Biochemist: What is the target, and where does the binder sit?

Structural biologist: It is RelE, an addiction module toxin from Flavobacteriaceae. The site spans a helix bearing lysines and hydrophobic side chains, neighbouring strands and loops. All structures and binding effects here are computed predictions, so experiments could show something different.

Biochemist: The target sequence is: MKFYFQKPFIKEVKKLLKKESYKDCEEAIIENLFLAEPEEIFEKCAASRLNTSSDNPFAKIRINSSSKGKGKSSSYRLYLMVFKVKGKMYFAYLHPKTGVYGKQSLNASERKEVVKTLIKNIKENNFEEVSLNDNKDKIIFNEGKKEVF

The starting minibinder, 65 residues long, is: MEFRPISPAMKKELDDLLDILDQMPDGDPPPPPPDGPDDPPFDFFISLSDILDIFAEILKEILEE

Modelled complex:
């Protein structure tokens, strides 16, 4: 499975990571996408797709971090485009459910902007392939091996 | 590095899709009319779901190039 980030997605996660209540955001992405079984991710994305293609779903999925131990874990909504046969995932947008940046869901205008941004960045070749570092606790750019966040 | 430049033809298809998005109202499009005696010849309503399906097919072709 190959994973691709765009700059607006990176900026959004960096913004969240500045807030104490969202410090687990990167861990939530790692646990639910990078460490999970690809078939489980695909089934979740196909089931929650916002389009009609089951092989190439554009999905909204819920992700959570398990590392909180006790009390509330942060909950996030991740929007992504998935290509099952090609084994590729394009991360479009992420927002938390609660807190200062919390949203229950995106409205129609916000969903339109997410899709527009995704298409523009594909057209402009503005995606970077990413993977986990050796310790599997940080996301890195494949080119240059620097931490994304 | 495995990412390839997008062909001018594929860029045009994405530009056409972005133009459709720009013309969409900020709400859900109205449902298509039921079968009637007169269909508007130039009023074609495309949902966000349709746009996403078209985008997925374009990107699939880009990835095969």
């Amino acid at each position: 499975m190959k994973f691709y980030f765009q700059k607006p997605f990176i900026k959004e996660v960096k913004k969240l990571l500045k807030k104490e209540s969202y410090k687990d955001c990167e861990e939530a992405i790692i646990e639910n996408l990078f460490l999970a079984e690809p078939e489980e991710i695909f089934e979740k994305c196909a089931a929650s797709r916002l389009n009609t293609s089951s092989d190439n779903p554009f999905a909204k999925i819920r992700i959570n971090s398990s590392s909180k131990g006790k009390g509330k874990s942060s909950s996030y909504r991740l929007y992504l485009m998935v290509f099952k046969v090609k084994g590729k995932m394009y991360f479009a947008y992420l927002h938390p459910k609660t807190g200062v940046y919390g949203k229950q869901s995106l409205n129609a205008s916000e969903r339109k902007e997410v899709v527009k941004t995704l298409i523009k960045n594909i057209k402009e070749n503005n995606f970077e392939e990413v993977s986990l570092n050796d310790n599997k606790d940080k996301i890195i750019f494949n080119e240059g091996k620097k931490e994304v966040f | 590095m495995e990412f390839r430049p997008i062909s001018p033809a594929m860029k045009k298809e994405l530009d056409d899709l972005l133009d459709i998005l720009d013309q969409m109202p900020d709400g859900d499009p109205p449902p298509p009319p039921p079968d009637g005696p007169d269909d508007p010849p130039f009023d074609f309503f495309i949902s966000l779901s349709d746009i996403l399906d078209i985008f997925a097919e374009i990107l699939k072709e880009i990835l095969e190039e």

How does the binder mutant L21→R/D53→E fare?

Structural biologist: It ranks far worse than the start, which remains our reference, the best design so far. In the binder, L21 on helix 1 lies against target K112 and K116, while D53 on helix 2 hydrogen-bonds to the target's N51–S53 loop. The mutant cannot be placed reliably. Arginine may be repelled by the lysines, but either substitution could be responsible.

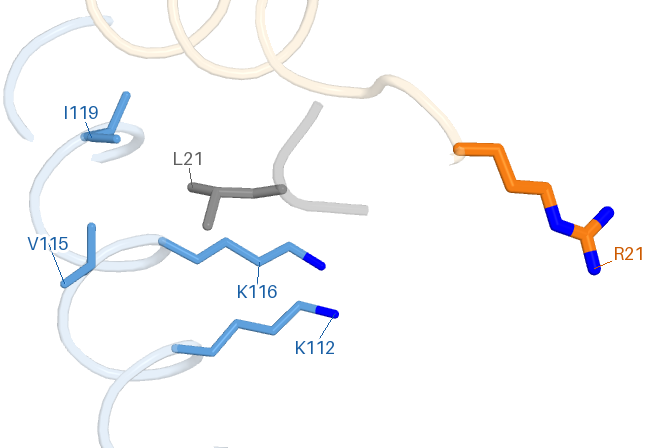
L21→R is overlaid on the earlier pose, with the old side chain gray, the new one orange, and target K112, V115, K116 and I119 blue. Only one of the repeated predictions is pictured each time, with dashes for its possible hydrogen bonds; some don't hold up in repeat predictions, and the text doesn't count them.

Biochemist: What about R4→E/L59→V?

Structural biologist: This is a far better predicted binder and becomes the reference. On helix 2, L59 touches target F83, Y90 and I122, whereas valine touches only F83. Loop position 4 gives up a faint contact with target N125. Binder A56 and K60 now reach target N56, and binder L21 reaches target V115. Perhaps the smaller residue lets the helix settle differently, or glutamate suits this lysine-rich target.

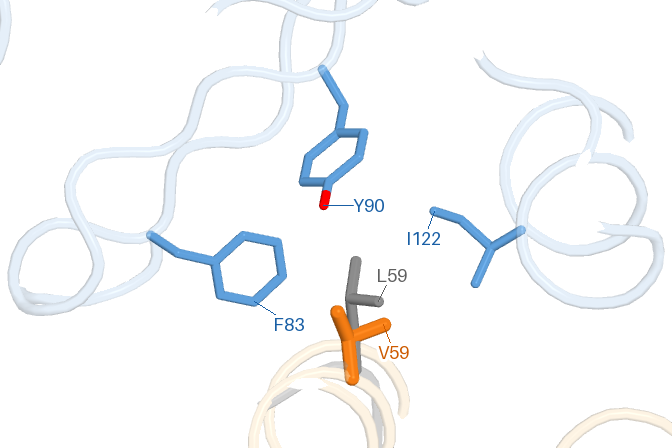
L59→V is shown with target F83, Y90 and I122.

Biochemist: And L14→F/D28→N?

Structural biologist: It scores far below the reference. On helix 1, phenylalanine keeps leucine's contacts with target I119 and K123 and adds I122. Loop position 28 has no lasting partner either way. Binder K60 loses target N56 and F83, but the contacts do not clearly explain so large a drop.

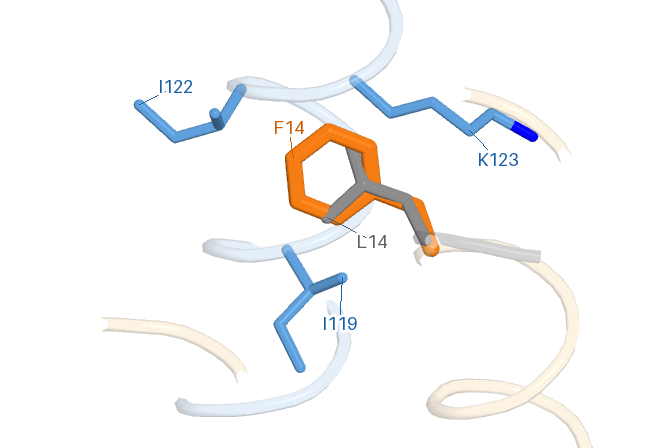
L14→F is shown with target I119, I122 and K123.

Biochemist: What does F3→Q/D53→N do?

Structural biologist: It ranks about level, so the reference stays. Glutamine gives up the contacts of binder F3 with target Y90, I122 and N125. Asparagine still hydrogen-bonds to target N51 and T52, though not S53, suggesting that this loop does not require a charged partner.

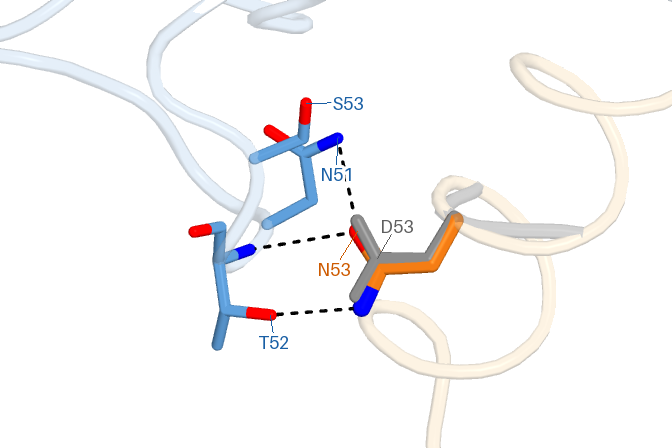
D53→N appears beside target N51, T52 and S53.

Biochemist: How about E2→I/I6→Y/L48→M/F55→K?

Structural biologist: The predicted effect is strongly negative, and no dependable pose emerges. In the reference, binder E2 pairs with target K88, I6 touches target K123, and L48 meets target R111 and V115. Binder F55 sits among target M81, L118, I119 and I122. Burying lysine in that hydrophobic patch is a plausible cost, though it is not isolated.

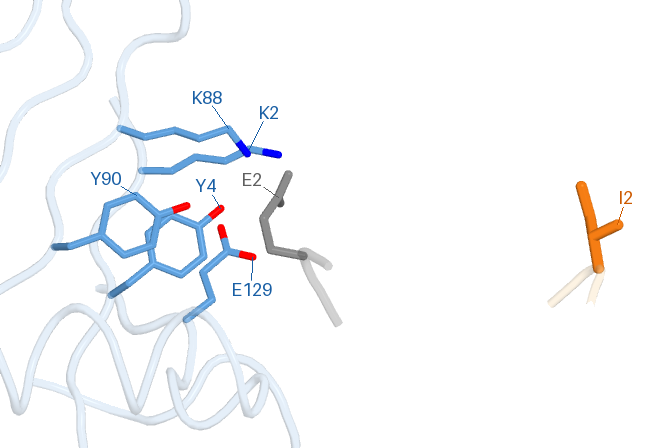
E2→I is overlaid on the earlier pose near target K2, Y4, K88, Y90 and E129.

Biochemist: What happens with M1→S/L18→I/G27→N/D28→N?

Structural biologist: It ranks better, and all four substitutions enter the reference. On helix 1, isoleucine rests against target K116, I119 and K120, as leucine does. Position 1 trades a glancing contact with target N125 for one with E143, and loop positions 27 and 28 still lack a steady partner. The contacts leave the gain unexplained.

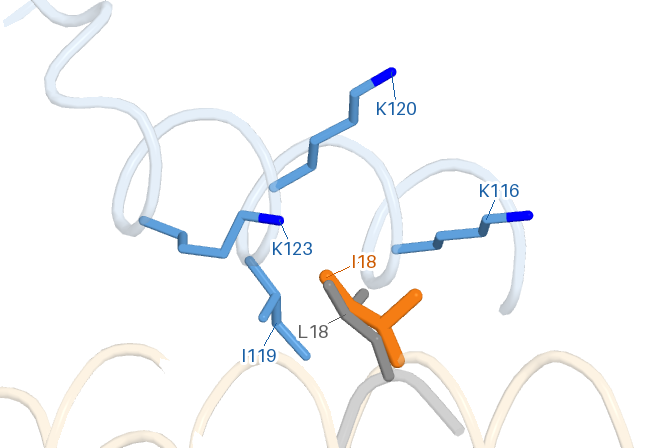
L18→I is shown with target K116, I119, K120 and K123.

Biochemist: And L52→I/E64→N?

Structural biologist: The pair is predicted to stabilize the complex and is carried forward. On helix 2, position 52 keeps target N51, F58 and V115 as neighbours. In the tail, position 64 stops brushing target K86 and binder E65 settles against it, while binder L48 gains target K112. Isoleucine branches closer to the backbone and may fit better, but the tail could also contribute.

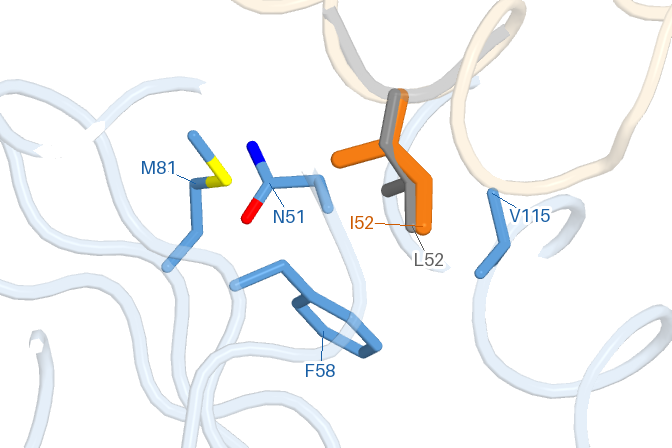
L52→I appears among target N51, F58, M81 and V115.

Biochemist: How does L14→F/L63→E compare?

Structural biologist: It is a far poorer predicted binder. F14 again adds target I122. At the end of helix 2, L63 lies against target F83 and K88; glutamate forms a salt bridge with K88 but leaves F83. Binder K11, K60 and E65 also lose contacts. The charge pair may not repay the lost hydrophobic packing.

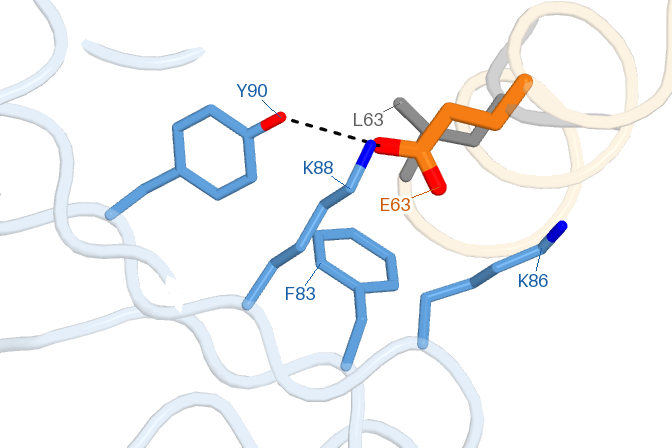
L63→E is shown with target F83, K86, K88 and Y90.

Biochemist: What about F3→Y/L14→E/I52→T/L63→V?

Structural biologist: It ranks far worse, and its placement is uncertain. In the reference, F3 meets target Y4 and N125, L14 covers target I119, I52 touches target F58 and V115, and L63 reaches target F83. Making positions 14 and 52 polar probably weakens hydrophobic packing, although no single substitution can be blamed.

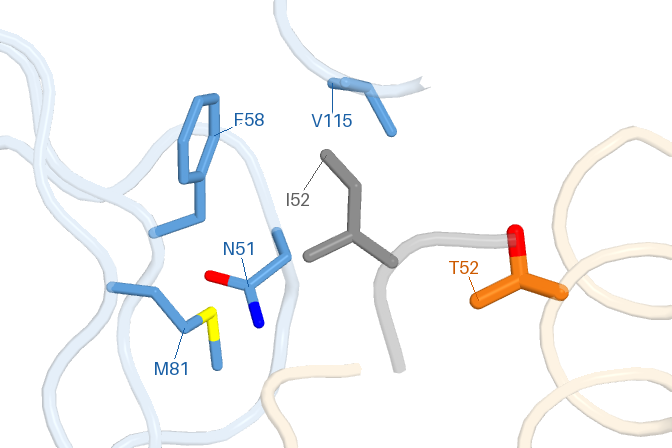
I52→T is overlaid on the earlier pose among target N51, F58, M81 and V115.

Biochemist: And I58→V/L63→E?

Structural biologist: This mutant scores below the reference. Position 58, on helix 2, has no persistent target contact in either form. E63 pairs with target K88 and hydrogen-bonds to Y90, yet again abandons F83. Two setbacks sharing this glutamate suggest that the ring prefers a hydrophobic neighbour.

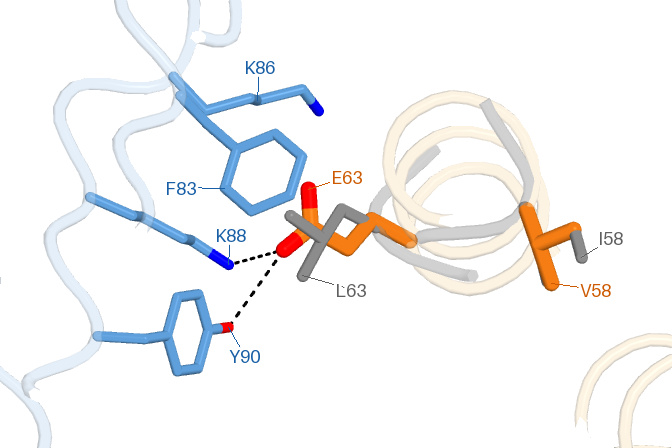
I58→V/L63→E is shown with target F83, K86, K88 and Y90.

Biochemist: What does L14→F/D38→L do?

Structural biologist: The predicted effect is about neutral, and the reference stands. F14 adds target I122 to I119 and K123, while loop position 38 remains without a partner. Phenylalanine seems tolerable here, so the earlier drops may depend on the accompanying substitutions or the surrounding sequence.

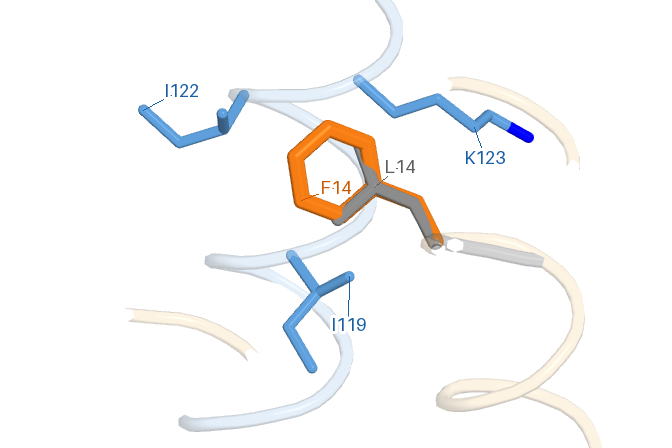
L14→F appears beside target I119, I122 and K123.

Biochemist: How about E2→P/K11→R/I46→L/L63→R?

Structural biologist: It is predicted to destabilize the complex greatly, with no trustworthy pose to inspect. In the reference, loop residues E2 and I46 lack steady partners, K11 touches target K123, and L63 touches target F83 and K88. Arginine at 63 would bring positive charge near K88, which is one possible cause.

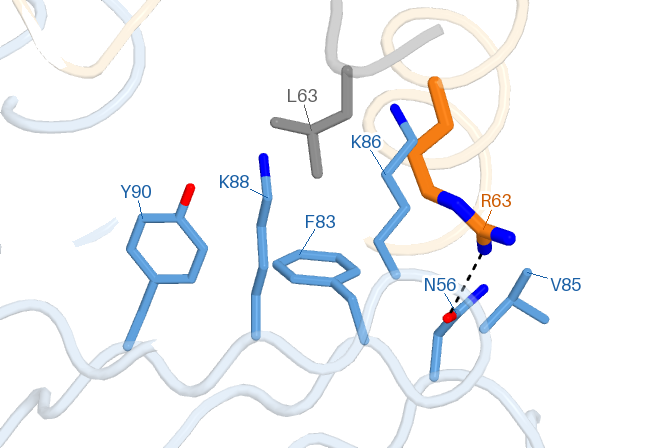
L63→R is shown with target N56, F83, V85, K86, K88 and Y90.

Biochemist: And P34→K/E65→Q?

Structural biologist: It scores about even with the reference and is not kept. Loop position 34 has no regular contact before or after. Glutamine loses the contact of E65 with target K86, and binder L63 slips off target F83. That loss alone is therefore unlikely to explain the glutamate mutants at 63.

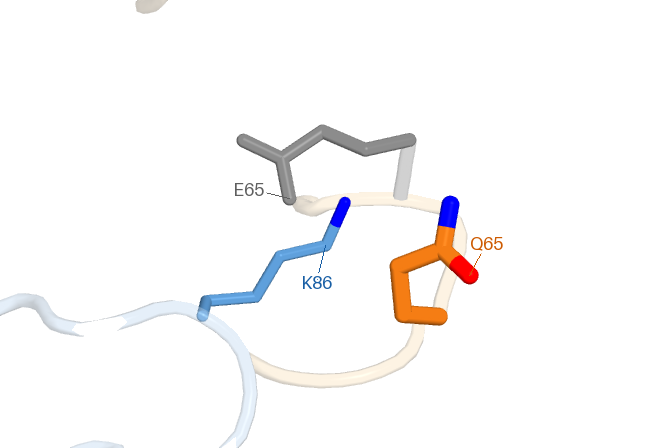
E65→Q is shown near target K86, with the old binder laid onto the new pose.

Biochemist: What happens with L21→M/F55→L?

Structural biologist: The ranking hardly moves, so the reference holds. Methionine keeps target K112, V115 and K116 and adds a backbone hydrogen bond to K112. Leucine retains target M81, L118, I119 and I122. Elsewhere, binder E2 gains contacts while K60, L63 and E65 lose some. Both substituted positions seem to accept another hydrophobic side chain.

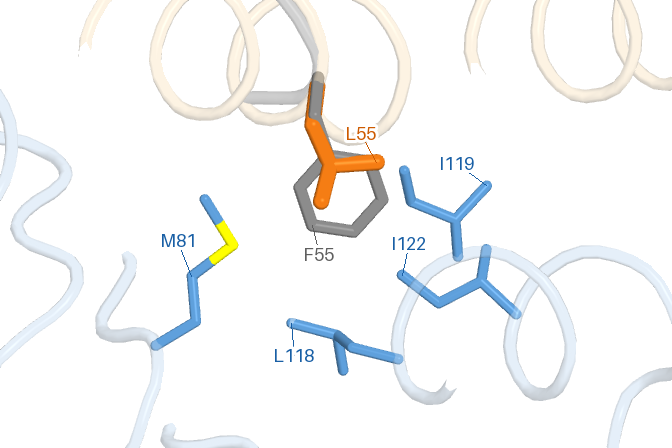
F55→L appears among target M81, L118, I119 and I122.

Biochemist: How does F3→I/I62→A fare?

Structural biologist: It is a poorer predicted binder. I3 keeps target Y4 and the backbone hydrogen bond to N125, but packs against Y90 instead of N125. Alanine on helix 2 loses a marginal contact with target I122. Despite gains elsewhere, binder M24 loses packing against target K112, and binder K60 leaves target N56 and F83. The smaller side chains may shift how the binder sits.

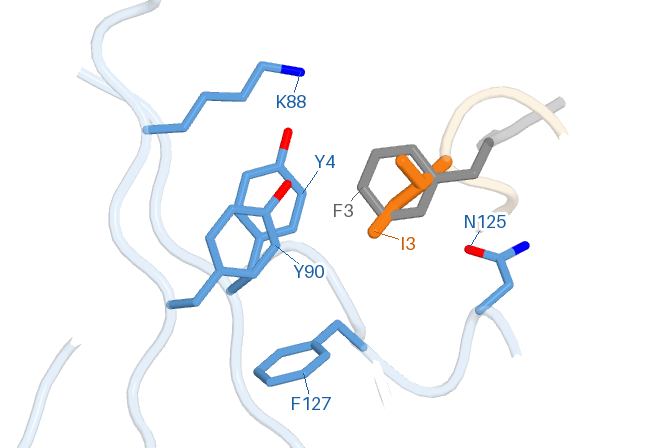
F3→I is shown with target Y4, K88, Y90, N125 and F127.

Biochemist: What about E2→D/S49→A?

Structural biologist: Predicted binding is essentially unchanged, and neither substitution is kept. Unlike E2 in the reference, aspartate hydrogen-bonds to target Y4 and forms a salt bridge with K88. On helix 2, alanine rests against target N51, which serine only grazes. Exposed polar contacts may gain little because water competes for them.

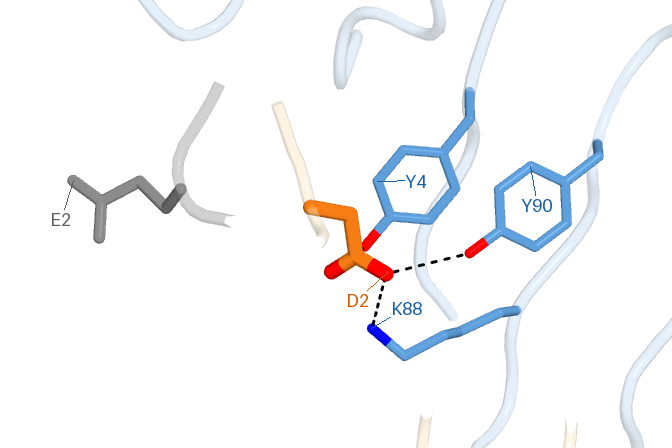
E2→D is shown near target Y4, K88 and Y90, with the old binder laid onto the new pose.

Biochemist: And V59→A/L63→I?

Structural biologist: The predicted effect is negative. Both positions still touch target F83, but 63 exchanges target K88 for Y90. Binder L17 loses target I119, and binder E65 loses target K86. Alanine may be too small to pack well, or isoleucine may have an unsuitable shape.

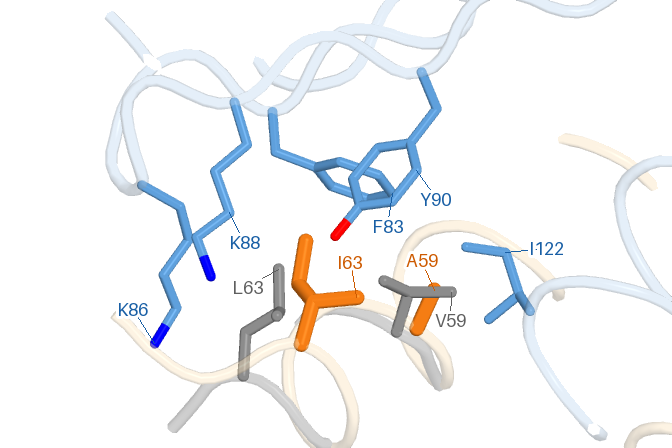
V59→A/L63→I is shown with target F83, K86, K88, Y90 and I122.

Biochemist: What does E2→A/I6→F/L21→F/V59→L do?

Structural biologist: It scores far below the reference and has no reliable binding arrangement. In the reference, E2 lacks a steady partner, I6 touches target K123, L21 meets target K112, V115 and K116, and V59 meets target F83. Enlarging three interface residues together may crowd the site.

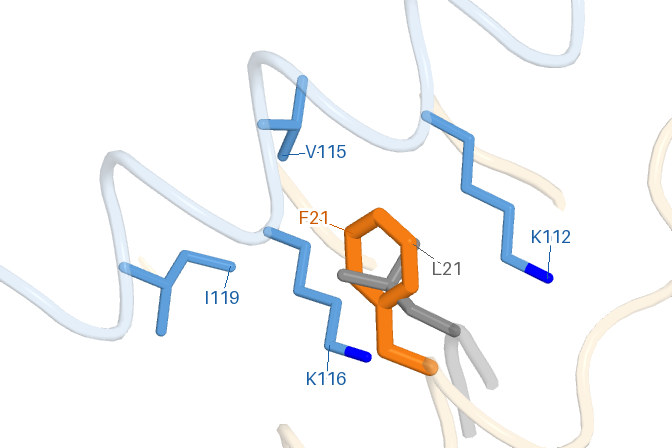
L21→F is overlaid on the earlier pose near target K112, V115, K116 and I119.

Biochemist: Which design is best overall?

Structural biologist: It is the reference that combines R4→E/L59→V, M1→S/L18→I/G27→N/D28→N and L52→I/E64→N. It ranks far better than the start, and its interface is predicted with confidence.

Its sequence is: SEFEPISPAMKKELDDLIDILDQMPDNNPPPPPPDGPDDPPFDFFISLSDIIDIFAEIVKEILNE

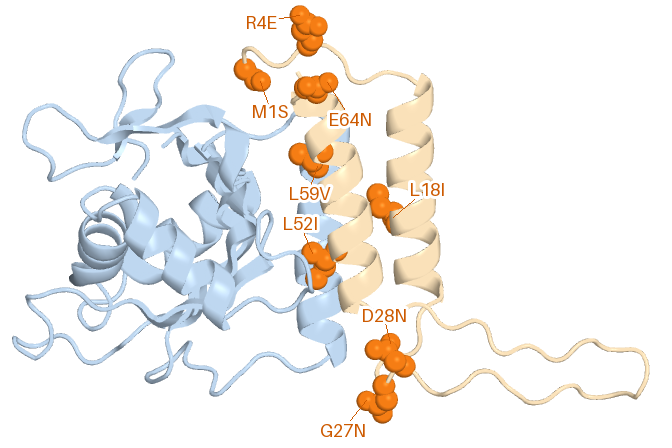
The whole final complex shows the target in pale blue and the binder in pale orange, with side chains that differ from the start as orange spheres.

Biochemist: So what does this target want from a binder?

Structural biologist: The predictions favor two helices with hydrophobic faces and polar edges. On binder helix 1, L14, L17, I18 and L21 cover the target helix around V115 and I119. Acidic binder residues D15, D22 and D26 pair with target K123, K116 and K112, although no mutant tests them.

On helix 2, the favored pattern is leucine at 48 and isoleucine at 52 against target V115, phenylalanine or leucine at 55 in the patch around target M81, and aspartate or asparagine at 53 to hydrogen-bond with target N51 and T52. Valine at 59 and leucine at 63 cover target F83.

Mutants that put charge at binder positions 14, 21, 55 or 63 rank worse, as does enlarging 6, 21 and 59 together. Every mutant combines substitutions, so these preferences are inferences. Extra contacts alone do not ensure better predicted binding, while each gain includes a modest reshaping of a hydrophobic residue already at the interface.